Side-chain swaps in an antibody Fv modelled against a bacterial 2Fe-2S domain

The target was a bacterial protein containing a 2Fe-2S iron-sulfur cluster binding domain: MGTITFVSYDGESQDAEIDEGQSLMQIATSNGVAGIDGDCGGECACGTCHVILDKQWLSRTGEQSSEEEQMLDMTPEREQTSRLACQIKVTEDMDGMTVKLPEFQM

The starting antibody Fv had these variable domains: VH: QVQLQQSAAELARPGASVKMSCKASGYDFSKSLMHWIKQRPGQGLEWIGYIIIKTGEAEYNQKFRDKTTLTADKSSSTAYMQLSSLTSEDSAVYYCARLFATESKTAYWGQGTLVTVSA VL: QAVVTQESALTTSPGETVTLTCRSSTGAVADRYRANWVQEKPDHLFTGLIGGTTYRMPGVPARFSGSLIGDKAALTITGAQTEDEAIYFCALIYMFVAVFGGGTKLTVL

A model of the two together, with the target as the first chain:
Amino acid sequence: MGTITFVSYDGESQDAEIDEGQSLMQIATSNGVAGIDGDCGGECACGTCHVILDKQWLSRTGEQSSEEEQMLDMTPEREQTSRLACQIKVTEDMDGMTVKLPEFQM
Amino acid sequence: QVQLQQSAAELARPGASVKMSCKASGYDFSKSLMHWIKQRPGQGLEWIGYIIIKTGEAEYNQKFRDKTTLTADKSSSTAYMQLSSLTSEDSAVYYCARLFATESKTAYWGQGTLVTVSA
Amino acid sequence: QAVVTQESALTTSPGETVTLTCRSSTGAVADRYRANWVQEKPDHLFTGLIGGTTYRMPGVPARFSGSLIGDKAALTITGAQTEDEAIYFCALIYMFVAVFGGGTKLTVL
């Protein structure tokens, strides 16, 4: 049973267990992770689930659609490894992944 | 009281490696980040990198990527930095630090570990 | 990568108010950075003064304060004392990465 670690903008880590079939946003909100609001219910409509990944994990999180790209272009603090957490389905292959949270969400 | 207690000064020869430690107390080490900073005599401060204690993942300033390895041992609340292939450029004081501060958290610096590289 | 710029030197007198600044090459400090201020005294004696731009560390005298002034972070010493003569470094932190300025040598005469 794998674990993903969320790291807040002030450097505090919080674990979430991997529940395959869920999105990264869903495991974050179900574990009470601060800094992800998750208002959009899994669609690329709100931008409130912005996360920043390490480069080593980016290739394991699936392809970014043009809709996600457009939403990310509008999010504050966008980085090269930014994703929307609602667009990432978690798998046990992501055990040990670090997910960084920006200070601000849309 | 947060404390960061660093290991004793190191004297090393060119080409060798040294590993220094930083023992943390007074806060939840396992949920934190540890930063490492270099100060050469008469120079400013250089950020070396950080380690996320819970996962062991580290990010390095590009200048130090091939020079340094950051690790941590959660059970002993200790972070480590190893310097490899030492040259005179590596003679410096090295600090571990917690650089984040909020209303409820404060930043702290270790006392430093002096590394001297001489033939 | 950002370049962090500080005044190289400033001179003040006991009892005066002096402000040190810290600028990022990549934009306003308020937009993305949190500033740390550290004091270096002889023999590499480092004391953290300010973190998170405005939060004074425990035990740091109240005359030290952190703020934002325009696009810059600022360290203000209100009523400088002779023991405040030191080198002051600013670090700007964004997404866990820190960049240090070159330090400001403060002389108190």

Residues are numbered sequentially along each chain, not by an antibody convention. Binder residues carry the prefix VH or VL, and residues without a prefix belong to the target. All structures and binding changes described here were computed, and none was measured at the bench.

The site covered the target's strands from Thr5 to Asp15, with Tyr9 and Asp10 in the connecting loop, and the strand bearing Thr98 and Lys100. Ile52, Asp54, Glu79 and Glu103 also contributed, making the surface rich in acidic groups. In the starting model, CDR-H2 reached Thr5, Val7, Asp15, Thr98 and Lys100, while CDR-H1 and CDR-H3 met the stretch from Asp10 to Ser13. CDR-L3 lay against Val7, Ser8 and Tyr9, and CDR-L1 reached Glu103. Each mutant was compared with the parent sequence, meaning the best design at that point.

1. The first swap was VH phenylalanine 100 to leucine, in CDR-H3, where the ring had rested against Asp10 and Gly11. Predicted affinity rose, and the mutant became the parent sequence. The leucine kept the contact with Asp10 but no longer reached Gly11. A smaller, nonpolar side chain may have fitted this loop more comfortably, although no new contact accounted for the gain.

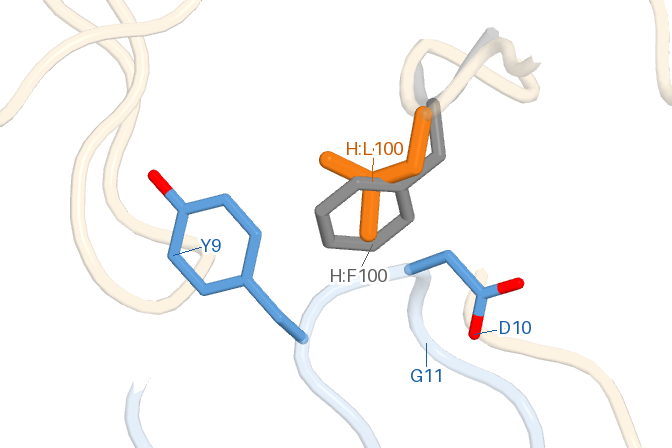
VH phenylalanine 100 to leucine beside Tyr9, Asp10 and Gly11, with the old side chain in gray, the new one in orange and target residues in blue. Dashes in these pictures mark polar contacts in a single prediction; some don't hold up in repeat predictions, and the text doesn't count them.

2. In CDR-L3, VL phenylalanine 96 was changed to tyrosine. The phenylalanine had packed against Val7, Ser8, Tyr9 and Lys100. Predicted affinity held steady, and the parent sequence was retained. Tyrosine preserved that packing and added hydrogen bonding to the backbone of Val7 and Ser8. Burying a hydroxyl group means stripping away its water, a cost that may have cancelled the benefit.

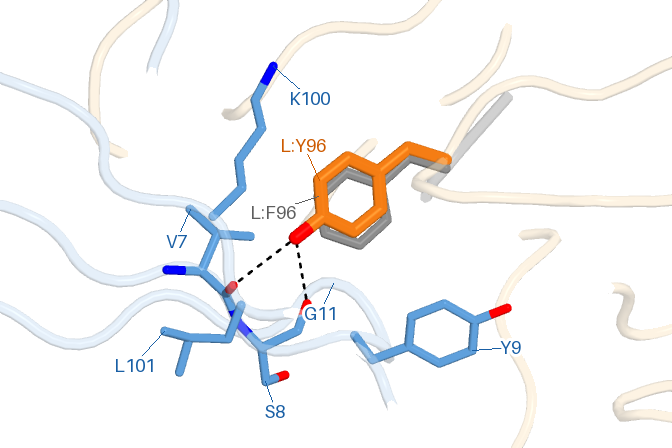
VL phenylalanine 96 to tyrosine among Val7, Ser8, Tyr9 and Lys100.

3. This mutant combined VH leucine 33 to tyrosine, in CDR-H1, with VL arginine 32 to histidine, in CDR-L1. The leucine had lain against Gly11, and the arginine had only grazed Tyr9 and Glu79. The pair ranked lower and was dropped. The tyrosine still met Gly11 and the histidine brushed Tyr9, but VL Arg34 lost its salt bridge to Glu103 and VL Phe96 lost touch with Ser8. A bulky ring against the glycine could have shifted the interface, though neither swap was tested alone.

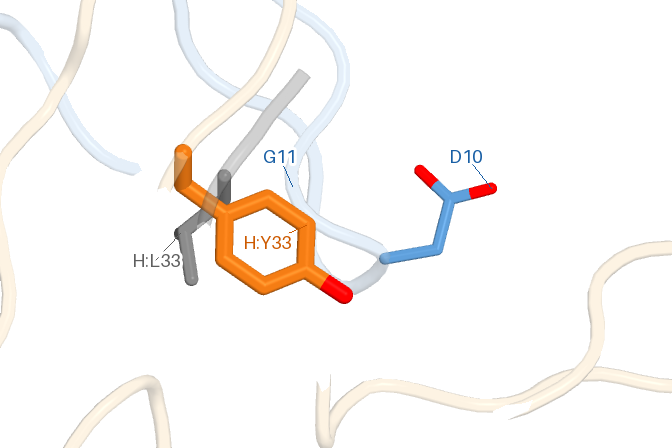
VH leucine 33 to tyrosine near Asp10 and Gly11.

4. VL arginine 34 to glutamate reversed a charge in CDR-L1, where the arginine had packed against Tyr9 and formed a salt bridge with Glu103. The predicted effect was neutral, so the parent sequence stood. The glutamate made only glancing contact with Tyr9, and the salt bridge was gone. That ion pair apparently contributed little, as is common when water competes for both partners.

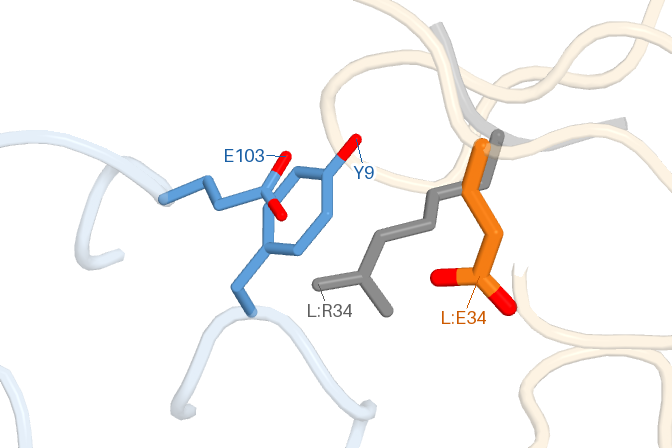
VL arginine 34 to glutamate with Tyr9 and Glu103.

5. VH lysine 31 to leucine, in CDR-H1, was paired with VL phenylalanine 96 to leucine. The lysine had made a backbone-to-backbone hydrogen bond with Ser13, and the phenylalanine had contacted Val7, Ser8, Tyr9 and Lys100. Predicted affinity decreased, and neither swap was kept. The bond to Ser13 survived, but VL Leu96 reached only Tyr9 and Lys100, and VH Lys105 lost its salt bridge to Asp10. Reduced packing on Val7 and Ser8 was a plausible cause, although the swap in VH may have shared the responsibility.

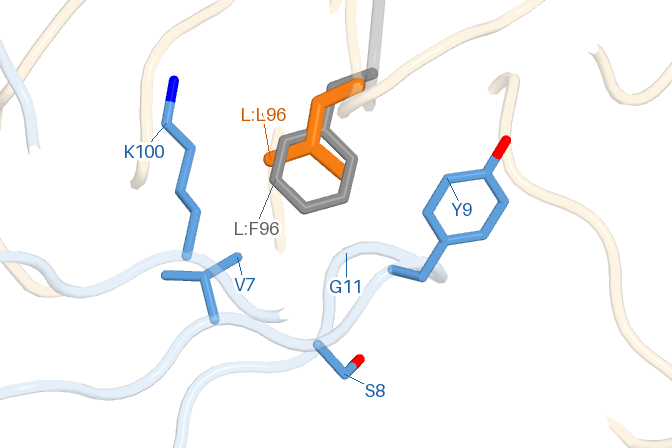
VL phenylalanine 96 to leucine among Val7, Ser8, Tyr9 and Lys100.

6. VL phenylalanine 96 to alanine, made alone, replaced the ring that spanned Val7, Ser8, Tyr9 and Lys100 with a methyl group. Predicted affinity fell sharply, and the mutant was discarded. The complex could no longer be modelled with confidence, so no new contacts could be assigned. Since tyrosine had been tolerated, the likely requirement was a large, flat side chain bridging these parts of the target.

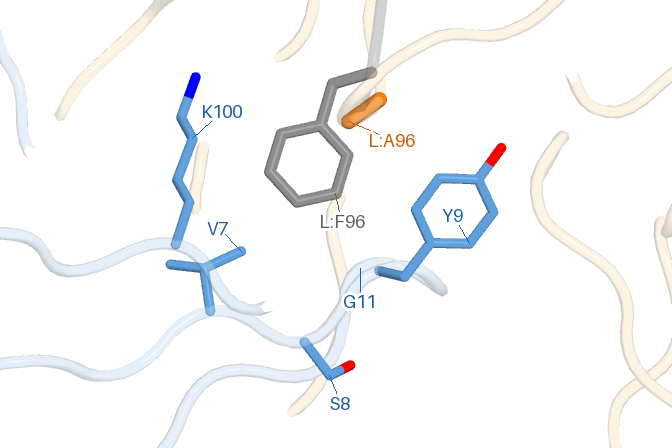
VL phenylalanine 96 to alanine with Val7, Ser8, Tyr9 and Lys100.

7. VL arginine 34 to glycine removed the side chain that had met Tyr9 and Glu103. The predicted effect was negative, and the arginine stayed. Glycine made no lasting contact with the target. CDR-H3 also rearranged its contacts: VH Ala101 met Tyr9, VH Thr102 hydrogen-bonded to Asp10, and VH Lys105 lost its salt bridge to Asp10. Glutamate had given up the Glu103 ion pair without penalty, so missing bulk or a more flexible backbone was the likelier explanation.

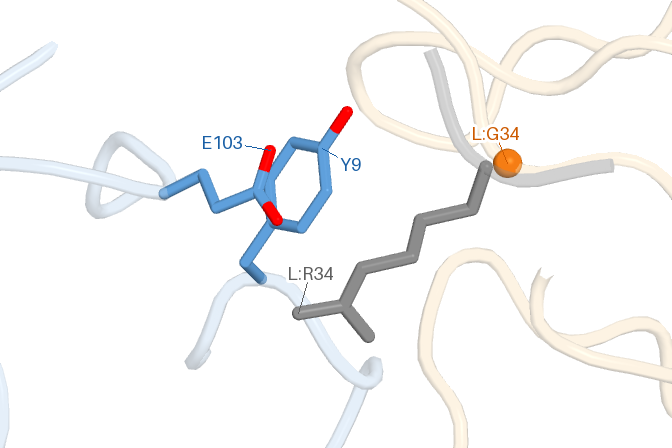
VL arginine 34 to glycine with Tyr9 and Glu103.

8. The next swap was VH serine 32 to glutamate, at a CDR-H1 position that had only skimmed Gly11. This mutant ranked far lower and was not carried forward. No reliable binding pose emerged. The longer side chain may have lacked room, or its charge may have been repelled by nearby Asp10.

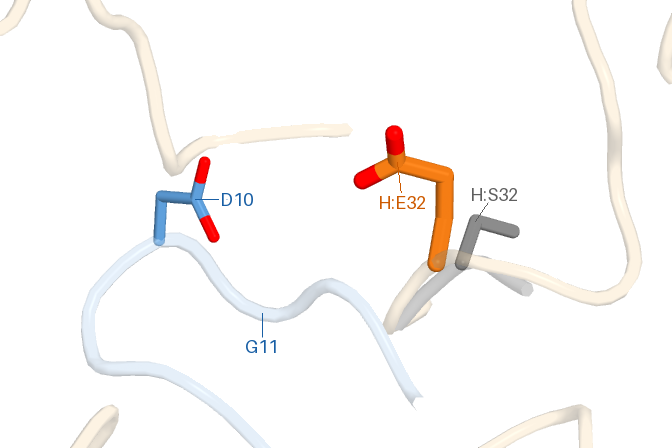
VH serine 32 to glutamate, laid onto the pose of the parent sequence, near Asp10 and Gly11.

9. VH leucine 100 to asparagine put a polar group of similar size where the leucine had packed against Asp10. Predicted affinity fell, leaving the parent sequence unchanged. Asparagine touched the same residue, so the contacts did not explain the decline. The amide may have shed water without finding a hydrogen-bond partner in return.

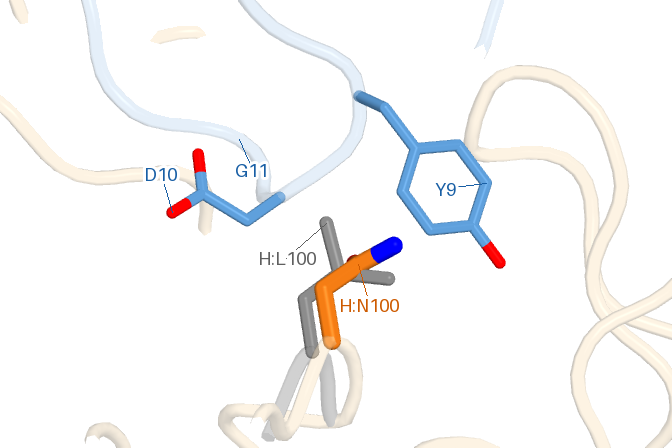
VH leucine 100 to asparagine beside Tyr9, Asp10 and Gly11.

10. VL tyrosine 33 to leucine altered a CDR-L1 residue that had no persistent contact with the target. The mutant ranked about level with the parent sequence, which was kept. Leucine did not engage the target either, suggesting that this position played little direct part in recognition.

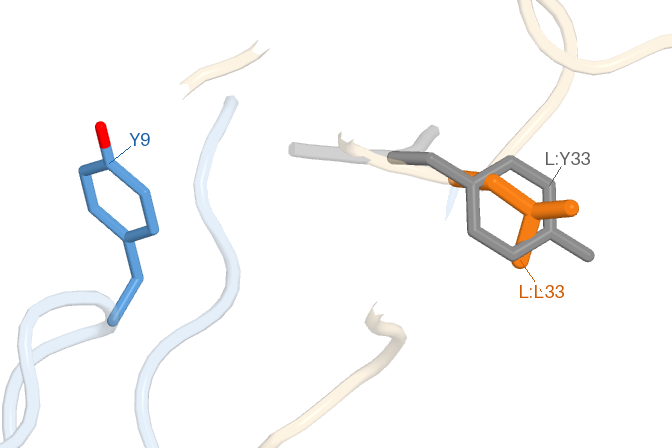
VL tyrosine 33 to leucine, shown with the target's Tyr9.

11. VH leucine 33 to isoleucine moved the branch point of the side chain lying against Gly11. Predicted affinity was essentially unchanged, and the swap was not adopted. Isoleucine packed against Gly11 in turn, and either aliphatic shape seemed to serve. VH Lys105 lost its salt bridge to Asp10 at no evident cost, hinting that this ion pair was dispensable.

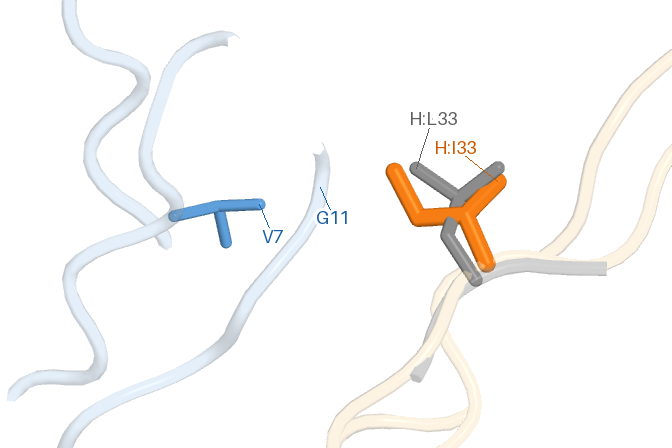
VH leucine 33 to isoleucine near Val7 and Gly11.

12. In CDR-H2, VH glutamate 57 was changed to leucine. The glutamate had hydrogen-bonded to Thr98 while sitting close to the like charge of Asp54. Predicted affinity increased, and this mutant became the parent sequence. Leucine packed against both Asp54 and Thr98, while VH Thr55 regained a hydrogen bond to Thr98 and VH Lys54 returned to Thr5. Those neighbouring contacts had also appeared in mutants that were no better, so relief of charge repulsion, helped by the leucine's packing, was the more probable cause.

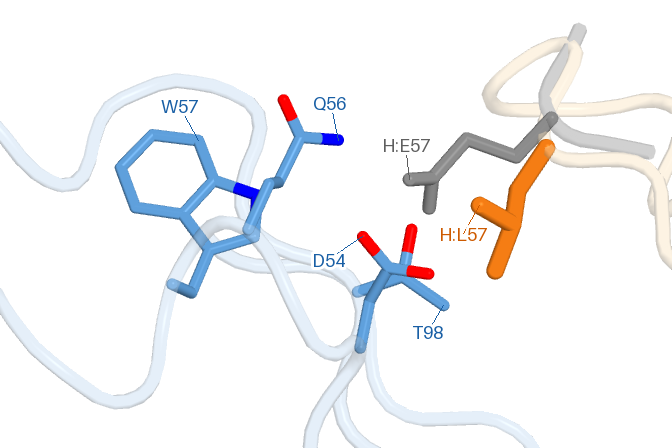
VH glutamate 57 to leucine with Asp54, Gln56, Trp57 and Thr98.

13. Two CDR-L3 swaps were made together, VL tyrosine 94 to asparagine and VL phenylalanine 96 to tyrosine. In the parent sequence, the tyrosine had lightly touched Tyr9, Glu77 and Glu79, and the phenylalanine had packed against Val7, Ser8, Tyr9, Gly11 and Lys100. The predicted effect was negligible, and neither swap was kept. Asparagine remained at the fringe of Tyr9 and Glu79, VL Tyr96 again bonded to the backbone of Val7 and Ser8, and VL Met95 gained contact with Leu101. As in mutant 2, extra hydrogen bonding brought no net advantage, and the ring at VL position 94 appeared replaceable.

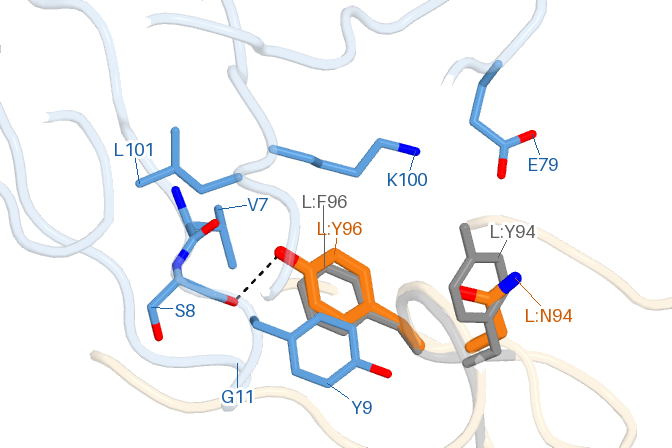
VL tyrosine 94 to asparagine and VL phenylalanine 96 to tyrosine, with Val7, Ser8, Tyr9, Glu79 and Lys100.

14. VH leucine 100 to isoleucine exchanged the side chain resting on Asp10 for its isomer. The two designs ranked about equally, and the leucine remained. Isoleucine kept the packing against Asp10, while the salt bridge from VH Lys105 again disappeared. Taken with phenylalanine and asparagine, this suggested a preference for a medium-sized aliphatic residue, whatever its branching.

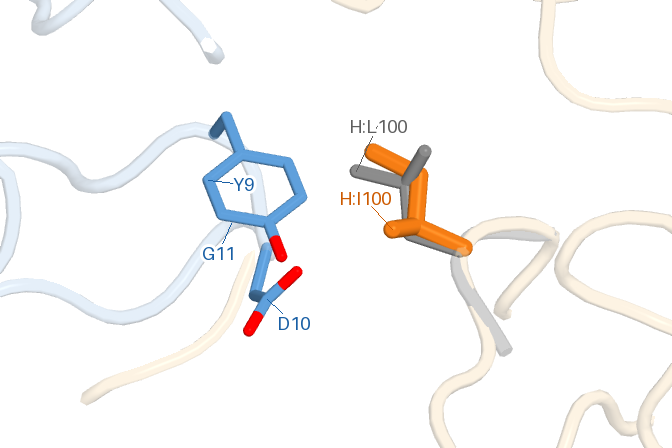
VH leucine 100 to isoleucine beside Tyr9, Asp10 and Gly11.

15. VH leucine 33 to phenylalanine was combined with VH glutamate 59 to arginine, in CDR-H2. The leucine had contacted Gly11, and the glutamate had formed a salt bridge with Lys100. The predicted effect was strongly negative, and both swaps were set aside. The model offered no dependable arrangement of the complex. Arginine would have faced a like charge on Lys100, and the ring may have crowded Gly11, but the two effects could not be separated.

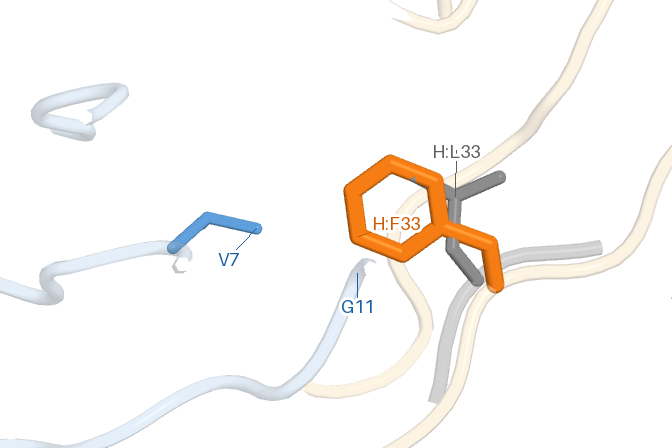
VH leucine 33 to phenylalanine, laid onto the pose of the parent sequence, near Val7 and Gly11.

16. VH tyrosine 50 to proline replaced a CDR-H2 residue that had hydrogen-bonded to Lys100. Predicted affinity decreased steeply, so the parent sequence was retained. The Fv could not be placed on the target with confidence. Proline lacks both the hydroxyl group and a backbone NH, so the loss could have reflected a distorted loop base as much as the missing bond.

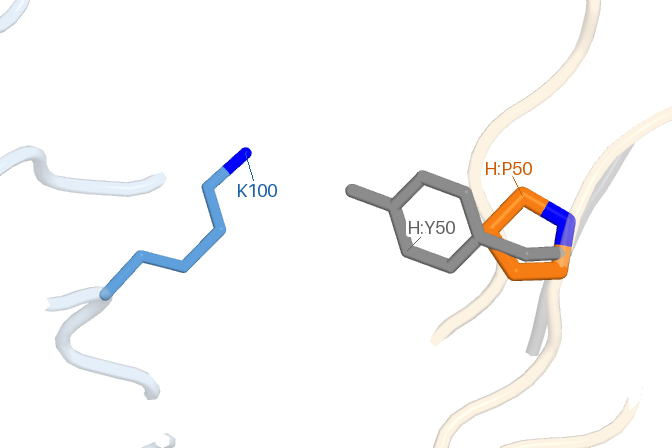
VH tyrosine 50 to proline, laid onto the pose of the parent sequence, with Lys100.

17. VH lysine 31 to asparagine was made alongside VL tyrosine 94 to histidine. The lysine had bonded to Ser13 through its backbone, and the tyrosine had lain loosely by Tyr9, Glu77 and Glu79. The mutant ranked higher, and both swaps were kept. Asparagine preserved the backbone bond, and histidine hydrogen-bonded to Glu79. VL Arg34 gained a salt bridge to Asp10 as VH Lys105 lost its own. A compact donor facing Glu79 offered a reasonable explanation, but neither swap was isolated and the credit belonged to the pair.

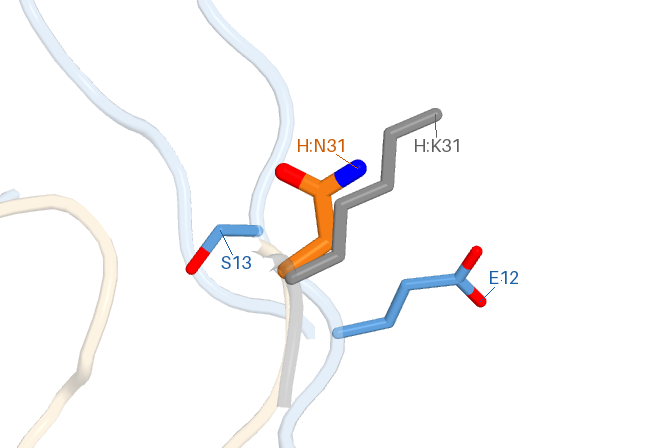
VH lysine 31 to asparagine beside Glu12 and Ser13.

Mutant 17 was the best design overall, ranking far higher than the starting Fv with a confidently predicted interface. It carried VH lysine 31 to asparagine, VH glutamate 57 to leucine, VH phenylalanine 100 to leucine and VL tyrosine 94 to histidine.

Its sequences were: VH: QVQLQQSAAELARPGASVKMSCKASGYDFSNSLMHWIKQRPGQGLEWIGYIIIKTGLAEYNQKFRDKTTLTADKSSSTAYMQLSSLTSEDSAVYYCARLLATESKTAYWGQGTLVTVSA VL: QAVVTQESALTTSPGETVTLTCRSSTGAVADRYRANWVQEKPDHLFTGLIGGTTYRMPGVPARFSGSLIGDKAALTITGAQTEDEAIYFCALIHMFVAVFGGGTKLTVL

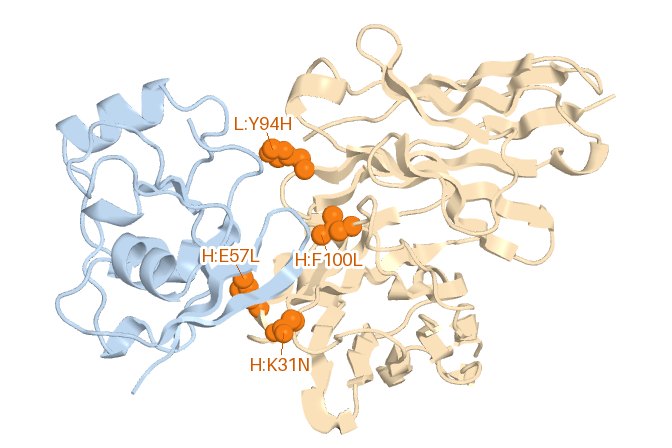
The whole final complex, with the target in pale blue, the binder in pale orange and side chains that differ from the start as orange spheres.

Against this target, the predictions favored an aromatic ring at VL position 96, spanning Val7, Ser8, Tyr9 and Lys100. They favored medium-sized aliphatic side chains at VH position 100 against Asp10 and at VH position 33 against Gly11, and leucine over glutamate at VH position 57 beside Asp54. Lys100 was met by VH Tyr50 and VH Glu59, and both appeared worth keeping, though the glutamate was never changed alone. The preferred design also paired VL His94 with Glu79 and VH Asn31 with the backbone of Ser13. VL position 34 seemed to need a substantial side chain more than a particular charge.

The predictions disfavored alanine at VL position 96, glycine at VL position 34, proline at VH position 50, asparagine at VH position 100 and glutamate at VH position 32. Aromatic residues at VH position 33 were suspect, on the evidence of double mutants only. Overall, the models favored well-sized packing groups and the avoidance of like charges, while an added hydrogen bond or a peripheral salt bridge did not by itself ensure higher predicted affinity.